The target is the pyrroloquinoline quinone biosynthesis peptide chaperone PqqD from Deinococcus, possibly one domain of it: MSLHLYRGARLRYDRTREQHVLLRAEEVTELNATAFEILSLCDGRSDAAVVAELLTRYPQADPAELAADVAEFLAEAQASQWIQRTEGTP

The starting binder is an antibody Fv, with residues numbered sequentially along each chain: VH: EVQLVESGPSLVKPSQTLSLTCSVTGDSITRGYWNWIRKFPGNKLEFMGYILGEEITYYKPSLKSRISITRDTSKNQYFLQLNSVTAEDTATYYCARGINPNFRRGRYMDYWGQGTSVTVSS VL: DIQMTQTTSSLSASLGDGITISCRASQDISNYLNWYQQKPDGTVKLLIYYTSNLHSGVPSRFSGSGSGTDYSLTISNLEQEDIATYFCQQSYTRRLTFGGGTKLEIK

Folding the sequences together gives this model.
């Protein structure tokens, strides 16, 4: 499965808010640093590749706990239409 | 406003399965953390587990062999099953909505059900 | 698991007084500490999250403080409606744990 931002969604820095945002349709959603970091890794890579990259950045993290935290974030992001998954579907 | 209501039997015999329902109004259970917590006689609270997203679940390790949390999104309900109950499972059971403001840490429960009292006794 | 200890199980005070309820964690929890109120009728409400953030609708006479392993809930100008049991809860790990509760009685 390949992770992408939801169709038409974009990550931007909003200079007025001094905050990273997700722009989608008519919505502007403010992102904390963690959400921005994970969404930036949704560039066609797999869930496992996102976890692997984050483990490189955070070598003190427990791998199983980090993987679980990323899985929960991605599930919420998908339900919120921030990301979409593509794979060998039909 | 978000409301959660627990329902199910108030008395369960030892070795049977305890089954509880949480009915949610004012929010969709397709998003967020949906928790089960219980309070034992003597005021001890125990977090049991949650369900979120596409049925990602987490269970307290000591309960993992006997607990199941599931949902029915069409009814906006989620469920607790606890197998092989004993008198030690006598408690008031709560469902609660969880918020995760920081993706790794800081979860809190902002809306709770009223609780349902369950006694396990022959 | 991280043990949360509320050494005072019961506390008695007069209307209008201030009180402080203590909570200690068995390890540093980096301010990931929440407070809940359970009224005698069984109703549970979130009071404070992340040590000191007041949840929406909670009166300003409630406040939280602490760091590391030691945390406190302070209630000033006690009112009759504050009769309840107060629980701390850590959210440093996924395995959430609660303190044993402190029952507040007025007069």
């Amino acid at each position: 499965m390949s992770l992408h931002l939801y169709r038409g969604a974009r990550l931007r820095y909003d200079r007025t808010r001094e905050q990273h945002v997700l722009l989608r349709a008519e919505e502007v959603t403010e992102l904390n640093a963690t959400a921005f970091e994970i969404l930036s890794l949704c560039d066609g890579r797999s869930d496992a590749a996102v976890v692997a990259e984050l483990l490189t950045r955070y070598p003190q993290a427990d791998p199983a706990e980090l993987a679980a935290d990323v899985a929960e974030f991605l599930a919420e992001a998908q339900a919120s239409q921030w990301i979409q998954r593509t794979e060998g579907t039909p | 406003e978000v409301q959660l209501v627990e329902s199910g039997p108030s008395l369960v015999k030892p070795s049977q399965t305890l089954s509880l329902t949480c009915s949610v109004t004012g929010d969709s259970i397709t998003r967020g953390y949906w928790n089960w917590i219980r309070k034992f006689p003597g005021n001890k609270l125990e977090f049991m587990g949650y369900i979120l997203g596409e049925e990602i679940t987490y269970y307290k390790p000591s309960l993992k062999s006997r607990i199941s949390i599931t949902r029915d999104t069409s009814k906006n309900q989620y469920f607790l099953q606890l197998n092989s109950v004993t008198a030690e499972d006598t408690a008031t059971y709560y469902c609660a909505r969880g918020i995760n403001p920081n993706f790794r840490r800081g979860r809190y429960m902002d809306y709770w059900g009223q609780g349902t009292s369950v006694t396990v006794s022959s | 698991d991280i043990q949360m200890t509320q050494t005072t199980s019961s506390l008695s005070a007069s209307l209008g007084d201030g009180i402080t309820i203590s909570c200690r964690a068995s390890q540093d929890i980096s301010n990931y500490l929440n407070w809940y109120q359970q009224k005698p009728d069984g109703t549970v409400k979130l009071l404070i999250y992340y040590t000191s953030n007041l949840h929406s609708g909670v009166p300003s006479r409630f406040s939280g403080s602490g760091s590391g392993t030691d945390y406190s809930l302070t209630i000033s100008n006690l009112e009759q409606e504050d009769i309840a049991t107060y629980f701390c809860q850590q959210s440093y790990t996924r395995r959430l744990t609660f303190g044993g509760g402190t029952k507040l009685e007025i007069k």

Structures and outcomes here are all computed, not measured; each effect comes from comparing how a structure prediction model scores the interfaces.

## Design 1: heavy-chain I56K, light-chain R94H

The first design combines two swaps. Heavy-chain I56, in CDR-H2, packs against the target's E72. Light-chain R94, in CDR-L3, forms salt bridges with three acidic target residues: E65, D69 and E72.

The interface with the target after I56K and R94H is plausibly much less stable, so the starting binder remains the best design so far. The model no longer places the binder with confidence, which leaves no new contacts to read. Lysine's positive charge ought to suit E72, so the likelier weak point is R94H: histidine is shorter than arginine and mostly uncharged at neutral pH. The pair was tested together, though, so this stays a suspicion.

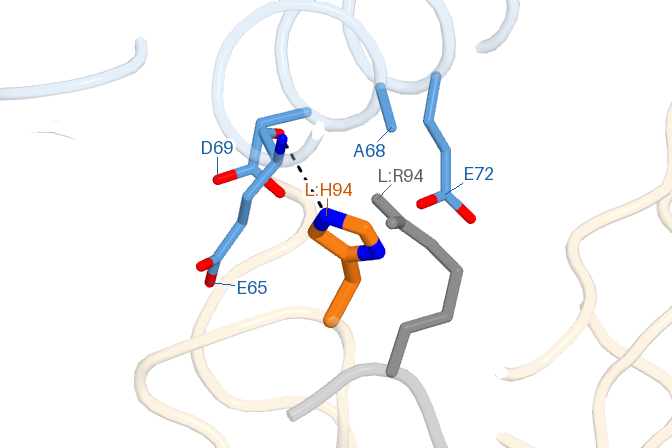
Light-chain R94H, with the old side chain in gray, the new one in orange and the target's E65, A68, D69 and E72 in blue. These views use one predicted model apiece and draw its polar contacts as dashes; only those that persist from model to model count as bonds in the text.

## Design 2: heavy-chain G32A, heavy-chain Y33W

Both swaps fall in CDR-H1. The backbone of G32 hydrogen-bonds to the target's E76, while Y33 hydrogen-bonds to the target's E72 and packs against it.

Under G32A and Y33W, the interface with the target will become neither stronger nor weaker, according to the prediction. The best design so far is kept. A32 retains the backbone hydrogen bond to E76. W33 retains both contacts with E72 and adds packing on E76, while heavy-chain R31 gains S80 and heavy-chain L52 loses E76. Tryptophan is also a large aromatic residue that can hydrogen-bond, which probably explains why so little changes.

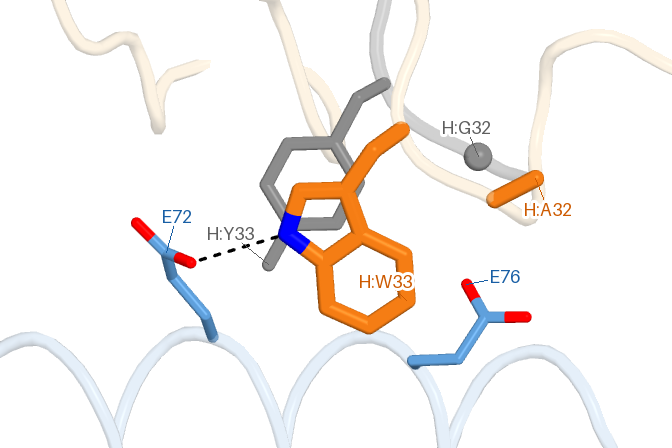
Heavy-chain Y33W and G32A beside the target's E72 and E76.

## Design 3: heavy-chain L52H, heavy-chain G53R

These neighbors sit in CDR-H2. L52 packs on the target's E72 and E76; G53 has no lasting contact with the target.

The binder with L52H and G53R should bind the target far less avidly than the best design so far, which therefore carries on unchanged. No trustworthy placement comes out of the prediction, so the new side chains cannot be assigned contacts. One plausible reason is bulk: arginine is much larger than glycine and may crowd a tight spot. Losing the greasy leucine could matter just as much, and this design cannot separate the two.

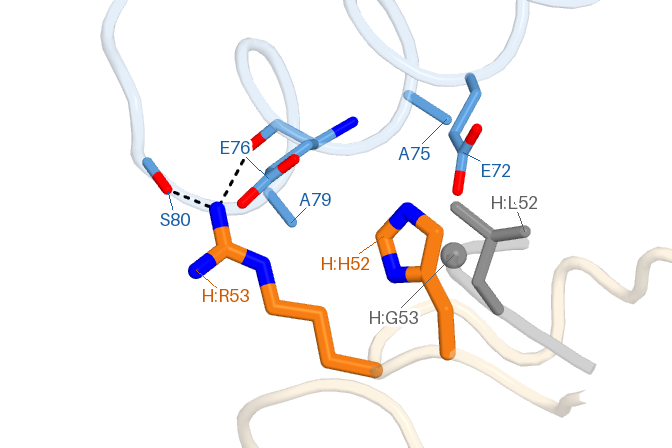
Heavy-chain L52H and G53R near the target's E72, A75, E76, A79 and S80.

## Design 4: heavy-chain F103Y, light-chain R94L

Heavy-chain F103, in CDR-H3, packs on the target's T34, I38, D69, V70 and F73, a largely nonpolar patch. Light-chain R94 is the arginine that bridges the target's E65, D69 and E72.

The F103Y and R94L variant binds the target much worse, probably. It is set aside. The binding pose is again too uncertain to interpret. Leucine has no charge, so it cannot form salt bridges with the three acids, and that loss is a reasonable inference for part of the damage. Whether tyrosine's added hydroxyl also hurts at 103 remains open.

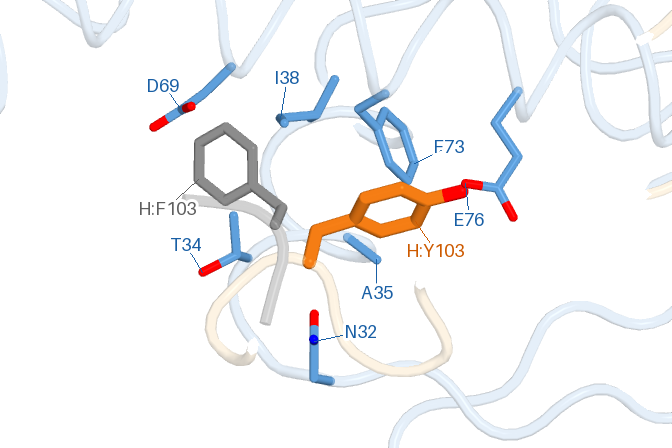
Heavy-chain F103Y among the target's N32, T34, A35, I38, D69, F73 and E76.

## Design 5: heavy-chain Y50T

This is a single swap in CDR-H2. Y50 hydrogen-bonds to the target's E72 and packs on it, much as Y33 does from CDR-H1.

The interface with the target after Y50T is plausibly much less stable, and the best design so far holds its place. The model finds no reliable arrangement for this variant. Threonine keeps a hydroxyl but is far smaller and has no aromatic ring, so the missing ring is the likely problem. With nothing else changed, the predicted loss belongs to this swap.

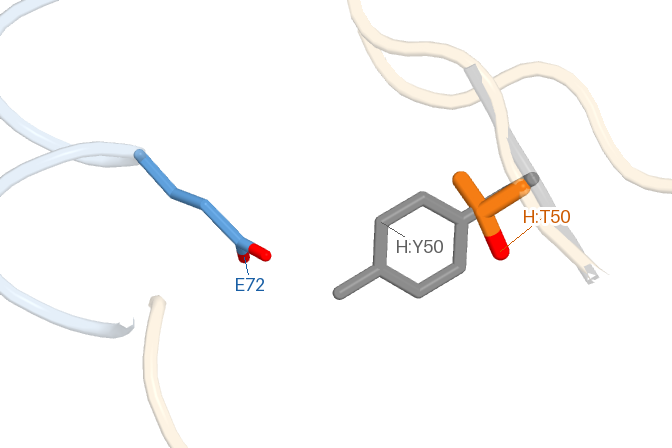
Heavy-chain Y50T, laid onto the earlier design's pose, with the target's E72.

## Design 6: heavy-chain Y50W, heavy-chain E54R

Both swaps are in CDR-H2. Y50 makes the hydrogen bond and packing to the target's E72 just described, and E54 hydrogen-bonds to the target's Q78.

Under Y50W and E54R, the interface with the target will become far weaker, by prediction, and the best design so far does not change. Once more there is no dependable pose, hence no contacts to compare. Tryptophan supplies a ring but is bulkier than tyrosine and has no hydroxyl, which may be why it fails to stand in. Replacing a negative glutamate with a positive arginine at 54 could contribute too; the blame cannot be divided.

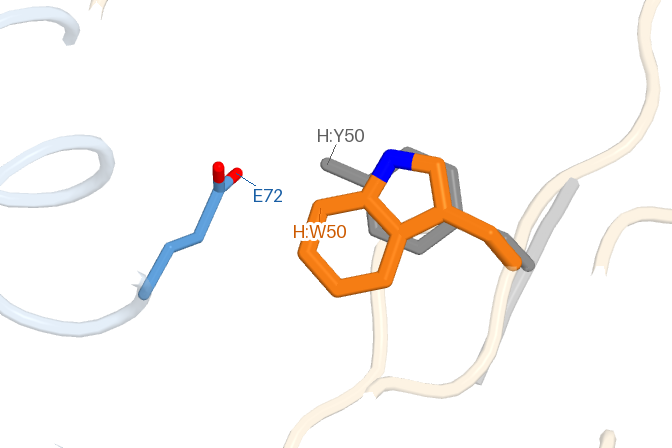
Heavy-chain Y50W facing the target's E72.

## Design 7: heavy-chain R31Y, heavy-chain Y50N

R31, in CDR-H1, packs on the target's A79. Y50, in CDR-H2, holds the target's E72 by packing and a hydrogen bond.

The binder with R31Y and Y50N should bind the target far less avidly than the best design so far, which is again retained. The predicted placement is too unsure to show what either new residue does. Asparagine is polar but small and without a ring, so it probably cannot replace tyrosine's packing on E72. The effect of R31Y is hidden behind its partner.

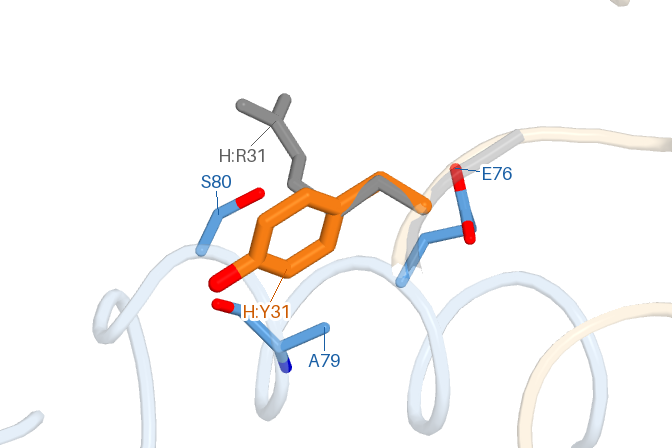
Heavy-chain R31Y, laid onto the earlier design's pose, near the target's E76, A79 and S80.

## Design 8: heavy-chain R104P

R104 sits in CDR-H3, beside F103. It packs on the target's D69 and forms a salt bridge with it, which looks like a contact worth keeping.

The R104P variant binds the target much better, probably. It becomes the best design so far, and P104 is carried forward. The salt bridge is gone, but P104 packs on the target's T34 and D69, and the backbone of F103 now hydrogen-bonds to the target's N32. Proline has a less flexible backbone than other residues, so it may hold the loop in a shape that suits this contact. That is an inference, but the lesson is useful: a visible salt bridge is not always worth its place.

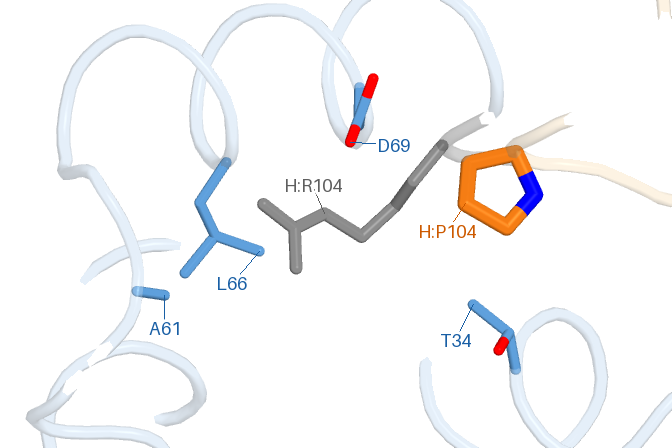
Heavy-chain R104P near the target's T34, A61, L66 and D69.

## Design 9: heavy-chain Y33D, heavy-chain F103Q

Y33, in CDR-H1, packs on and hydrogen-bonds to the target's E72. F103, in CDR-H3, packs on the target's T34, D69 and F73, with its backbone bonded to N32.

The interface with the target after Y33D and F103Q is plausibly much less stable. P104 stays in the best design so far; these swaps do not join it. The model loses confidence in how the partners fit together. Aspartate puts a negative charge near the negative E72, so repulsion is a likely contributor. Glutamine also trades an aromatic ring for a polar chain, and the two effects cannot be told apart.

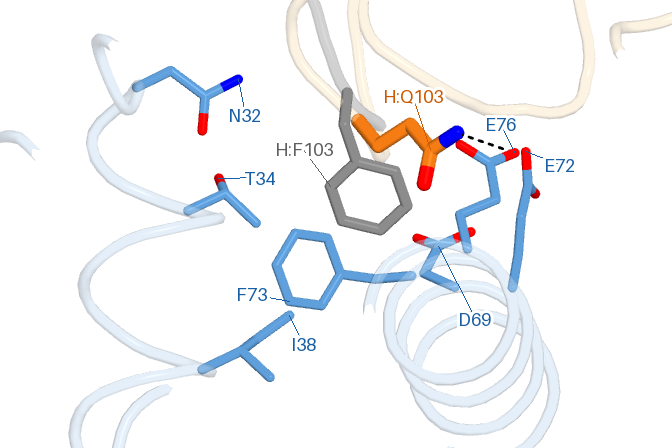
Heavy-chain F103Q with the target's N32, T34, I38, D69, E72, F73 and E76.

## Design 10: heavy-chain P104I

This single swap revisits CDR-H3 position 104, where the proline packs on the target's T34 and D69.

Under P104I, the interface with the target will become far weaker, the prediction says, so P104 is kept. I104 packs on the target's L66 instead. Nearby, the backbone of P101 takes up a hydrogen bond to N32, N102 hydrogen-bonds to T34, and F103 adds V70. In exchange, F103 loses its backbone bond to N32, R31 loses A79, and I56 loses A71. Isoleucine is nonpolar too, so greasiness alone is evidently not enough; proline's restricted backbone may be what matters.

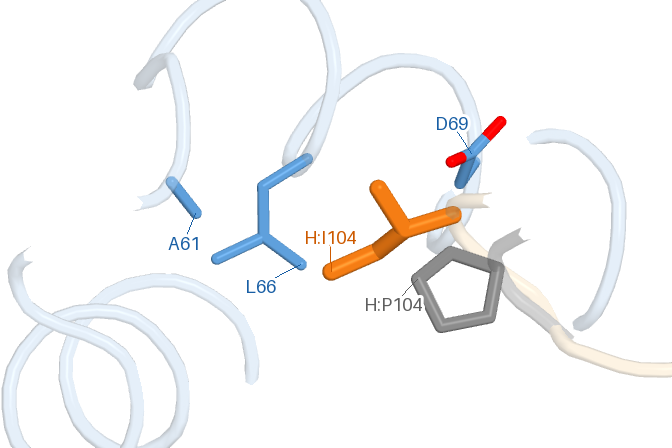
Heavy-chain P104I, with the old binder laid onto the new pose, near the target's A61, L66 and D69.

## Design 11: heavy-chain T30S, heavy-chain P104N

T30, in CDR-H1, makes only marginal contact with the target's A79. P104, in CDR-H3, packs on the target's T34 and D69.

The binder with T30S and P104N should bind the target far less avidly than the best design so far, which is unaltered. S30 has no lasting target contact. N104 keeps T34 but not D69, N102 packs on N32, and the backbone bond from F103 to N32 disappears. Asparagine lacks proline's backbone restraint, which may loosen the loop, although T30S was changed alongside it.

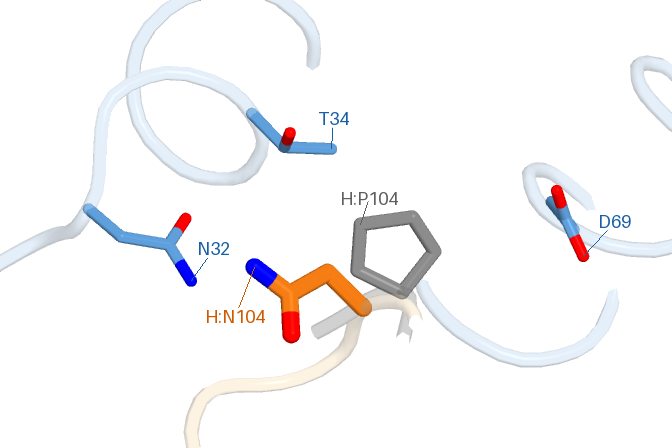
Heavy-chain P104N by the target's N32, T34 and D69.

## Design 12: heavy-chain P104Y

Position 104 is swapped alone again, replacing the proline that packs on the target's T34 and D69.

The P104Y variant binds the target much worse, probably, and proline remains in place. Y104 packs on D69 and its backbone hydrogen-bonds there, but T34 is lost. F103 picks up L66 while losing F73 and its backbone bond to N32; light-chain R94 adds packing on E65, and I56 loses A71. Tyrosine is much bulkier than proline and does not restrain the backbone, so it may push neighboring contacts out of place.

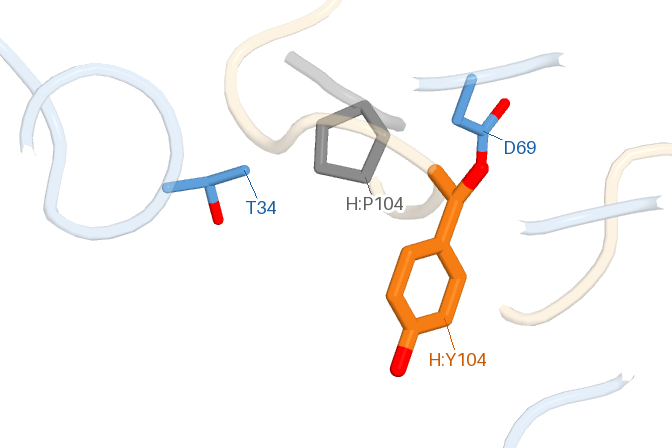
Heavy-chain P104Y near the target's T34 and D69.

## Design 13: heavy-chain G32S, heavy-chain Y33F

This pair returns to CDR-H1. The backbone of G32 bonds to the target's E76, and Y33 packs on and hydrogen-bonds to the target's E72.

The interface with the target after G32S and Y33F is plausibly as stable as before. Neither swap is adopted. S32 keeps the backbone hydrogen bond to E76. F33 loses its contacts with E72 and packs on E76 instead, while R31 lets go of A79. Phenylalanine keeps the aromatic ring but not the hydroxyl, suggesting that the ring matters more here than the hydrogen bond.

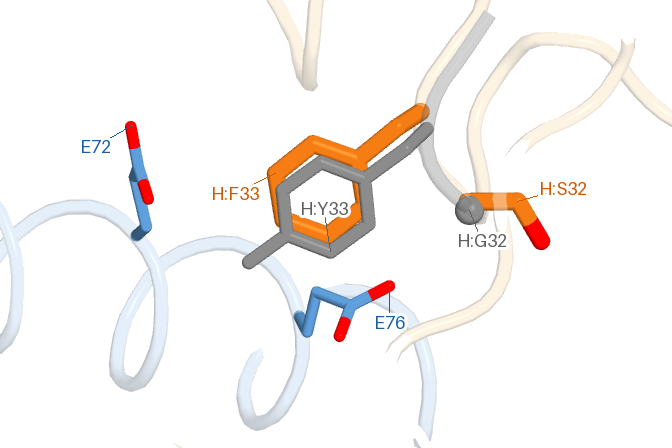
Heavy-chain Y33F and G32S beside the target's E72 and E76.

## Design 14: heavy-chain Y50P

This single swap in CDR-H2 replaces the tyrosine that packs on and hydrogen-bonds to the target's E72.

Under Y50P, the interface with the target will become far weaker, as predicted, and Y50 stays. P50 has no lasting target contact, and I56 loses both A71 and E72. Other residues move in: heavy-chain Y58 packs on E72, heavy-chain R107 forms a salt bridge with it, and light-chain R94 packs on A68. These gains do not appear to compensate, probably because proline offers neither tyrosine's ring nor its hydroxyl.

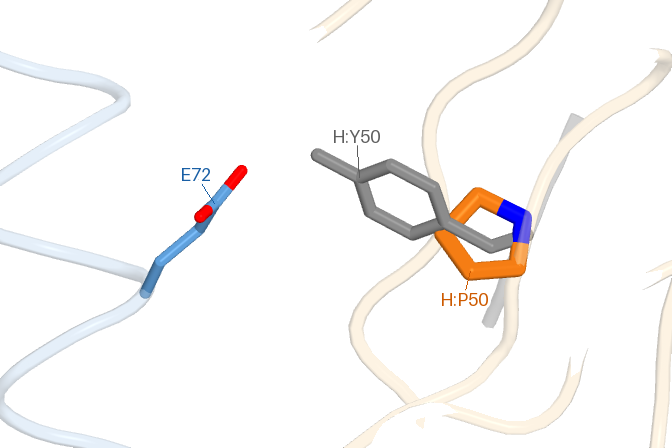
Heavy-chain Y50P facing the target's E72.

## Design 15: light-chain R94L, light-chain R95Y

Both swaps are in CDR-L3. R94 bridges the target's E65, D69 and E72; its neighbor R95 has no lasting contact with the target.

The binder with R94L and R95Y should bind the target far less avidly than the best design so far, which keeps both arginines. The model cannot settle on a credible pose. Together the swaps remove two positive charges opposite an acidic surface, a likely reason for the loss, though their shares are unknown.

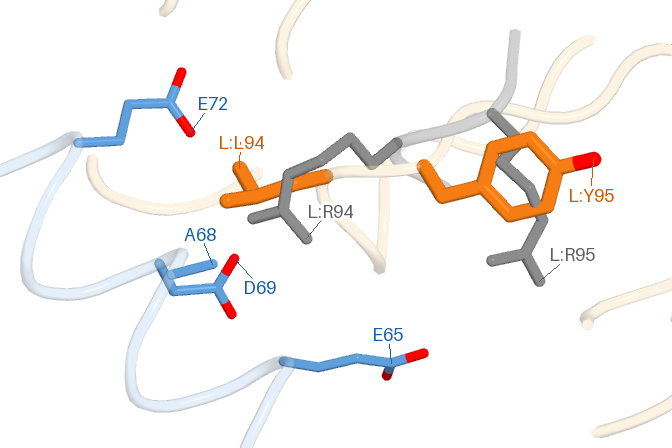
Light-chain R94L and R95Y near the target's E65, A68, D69 and E72.

## Design 16: heavy-chain R31I, heavy-chain Y33S

In CDR-H1, R31 packs on the target's A79, and Y33 packs on and hydrogen-bonds to the target's E72.

The R31I and Y33S variant binds the target much worse, probably. It is not carried forward. I31 only grazes E76, A79 and S80, and S33 has no lasting contact at all. Serine is small and has no ring, so it likely leaves E72 uncovered; R31I may add to the harm.

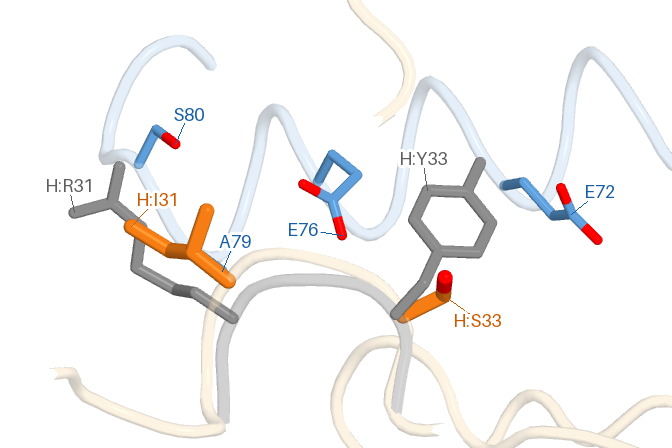
Heavy-chain R31I and Y33S near the target's E72, E76, A79 and S80.

## Design 17: heavy-chain P101H, light-chain Y92K

Heavy-chain P101 is in CDR-H3 and light-chain Y92 in CDR-L3. Neither has a lasting contact with the target.

The interface with the target after P101H and Y92K is plausibly more stable, by a plain margin. Both swaps enter the best design so far. Yet H101 and K92 still make no lasting target contact. Elsewhere, heavy-chain R107 gains a salt bridge with E72, while P104 lets go of T34. The added salt bridge may help, but the contacts do not show how either swap brings it about.

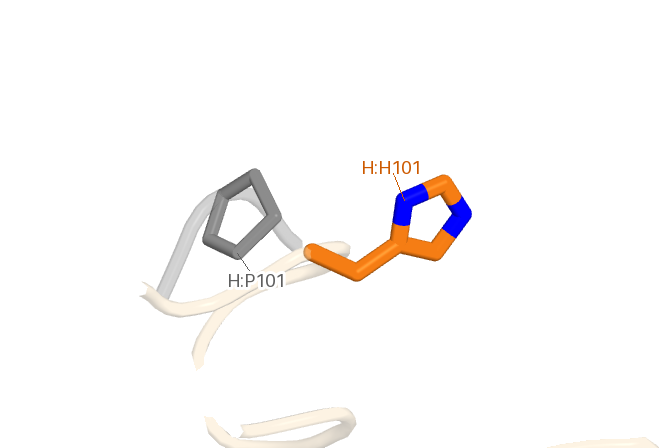
Heavy-chain P101H, with no target residue close enough to be drawn.

## Design 18: heavy-chain F103I

This swap tests CDR-H3 position 103 alone. F103 packs on the target's T34, D69 and F73, and its backbone hydrogen-bonds to N32.

Under F103I, the interface with the target will become far weaker, by prediction, so F103 is retained. I103 packs on F73 and E76 but gives up T34, D69 and the backbone bond to N32; Y33 adds packing on E76. Isoleucine is nonpolar but not aromatic, so the flat ring probably matters here.

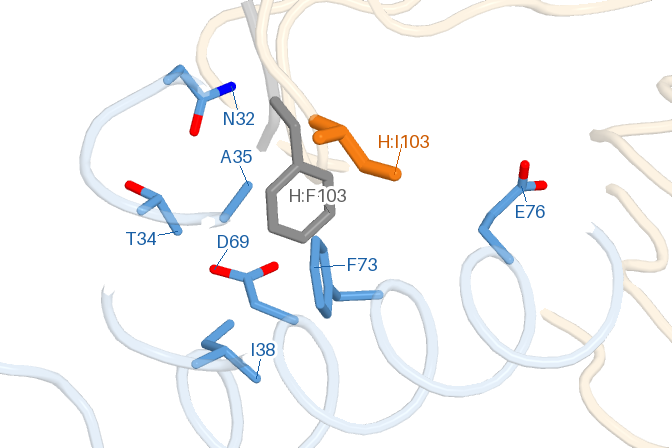
Heavy-chain F103I among the target's N32, T34, A35, I38, D69, F73 and E76.

## The best design overall

The best design overall carries heavy-chain R104P and P101H with light-chain Y92K, and is predicted to bind far better than the starting binder: VH: EVQLVESGPSLVKPSQTLSLTCSVTGDSITRGYWNWIRKFPGNKLEFMGYILGEEITYYKPSLKSRISITRDTSKNQYFLQLNSVTAEDTATYYCARGINHNFPRGRYMDYWGQGTSVTVSS VL: DIQMTQTTSSLSASLGDGITISCRASQDISNYLNWYQQKPDGTVKLLIYYTSNLHSGVPSRFSGSGSGTDYSLTISNLEQEDIATYFCQQSKTRRLTFGGGTKLEIK

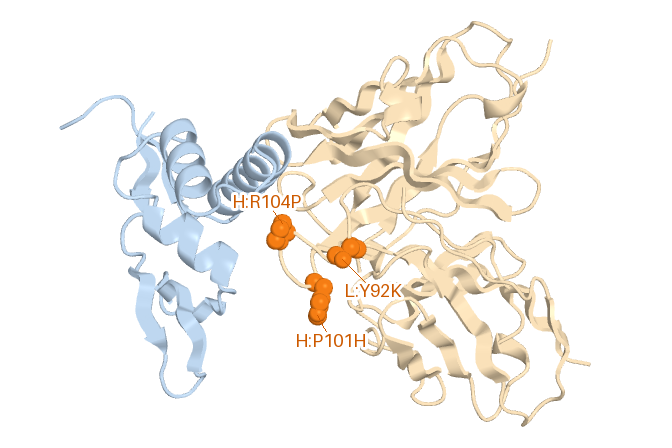
The whole final complex, with the target pale blue, the binder pale orange and the side chains that differ from the start as orange spheres.

## What this target wants from a binder

The target presents an acidic helical face, including E65, D69, E72 and E76, beside a less polar patch around T34 and F73. For the acids, the predictions favor keeping arginine at light-chain 94. Histidine and leucine both fare badly there, though always alongside another swap. Heavy-chain R107 also bridges E72 in the final design, but it is never swapped.

Heavy-chain 50 favors tyrosine specifically: threonine and proline each fail alone, and tryptophan and asparagine fail in pairs. Heavy-chain 33 is more tolerant. Tryptophan and phenylalanine hold level, while aspartate and serine appear in much weaker pairs, so an aromatic residue looks advisable. At heavy-chain 32, alanine and serine both keep the backbone bond to E76.

In CDR-H3, the predictions favor phenylalanine at 103, with isoleucine clearly worse alone and tyrosine and glutamine doubtful because of their partners. They favor proline at 104 over arginine, isoleucine and tyrosine, and probably over asparagine. The P101H and Y92K pair is worth keeping together, since neither has been tested alone. Above all, the predictions advise against giving up a well-placed ring or the light-chain arginine, and against judging a swap only by the contacts it adds.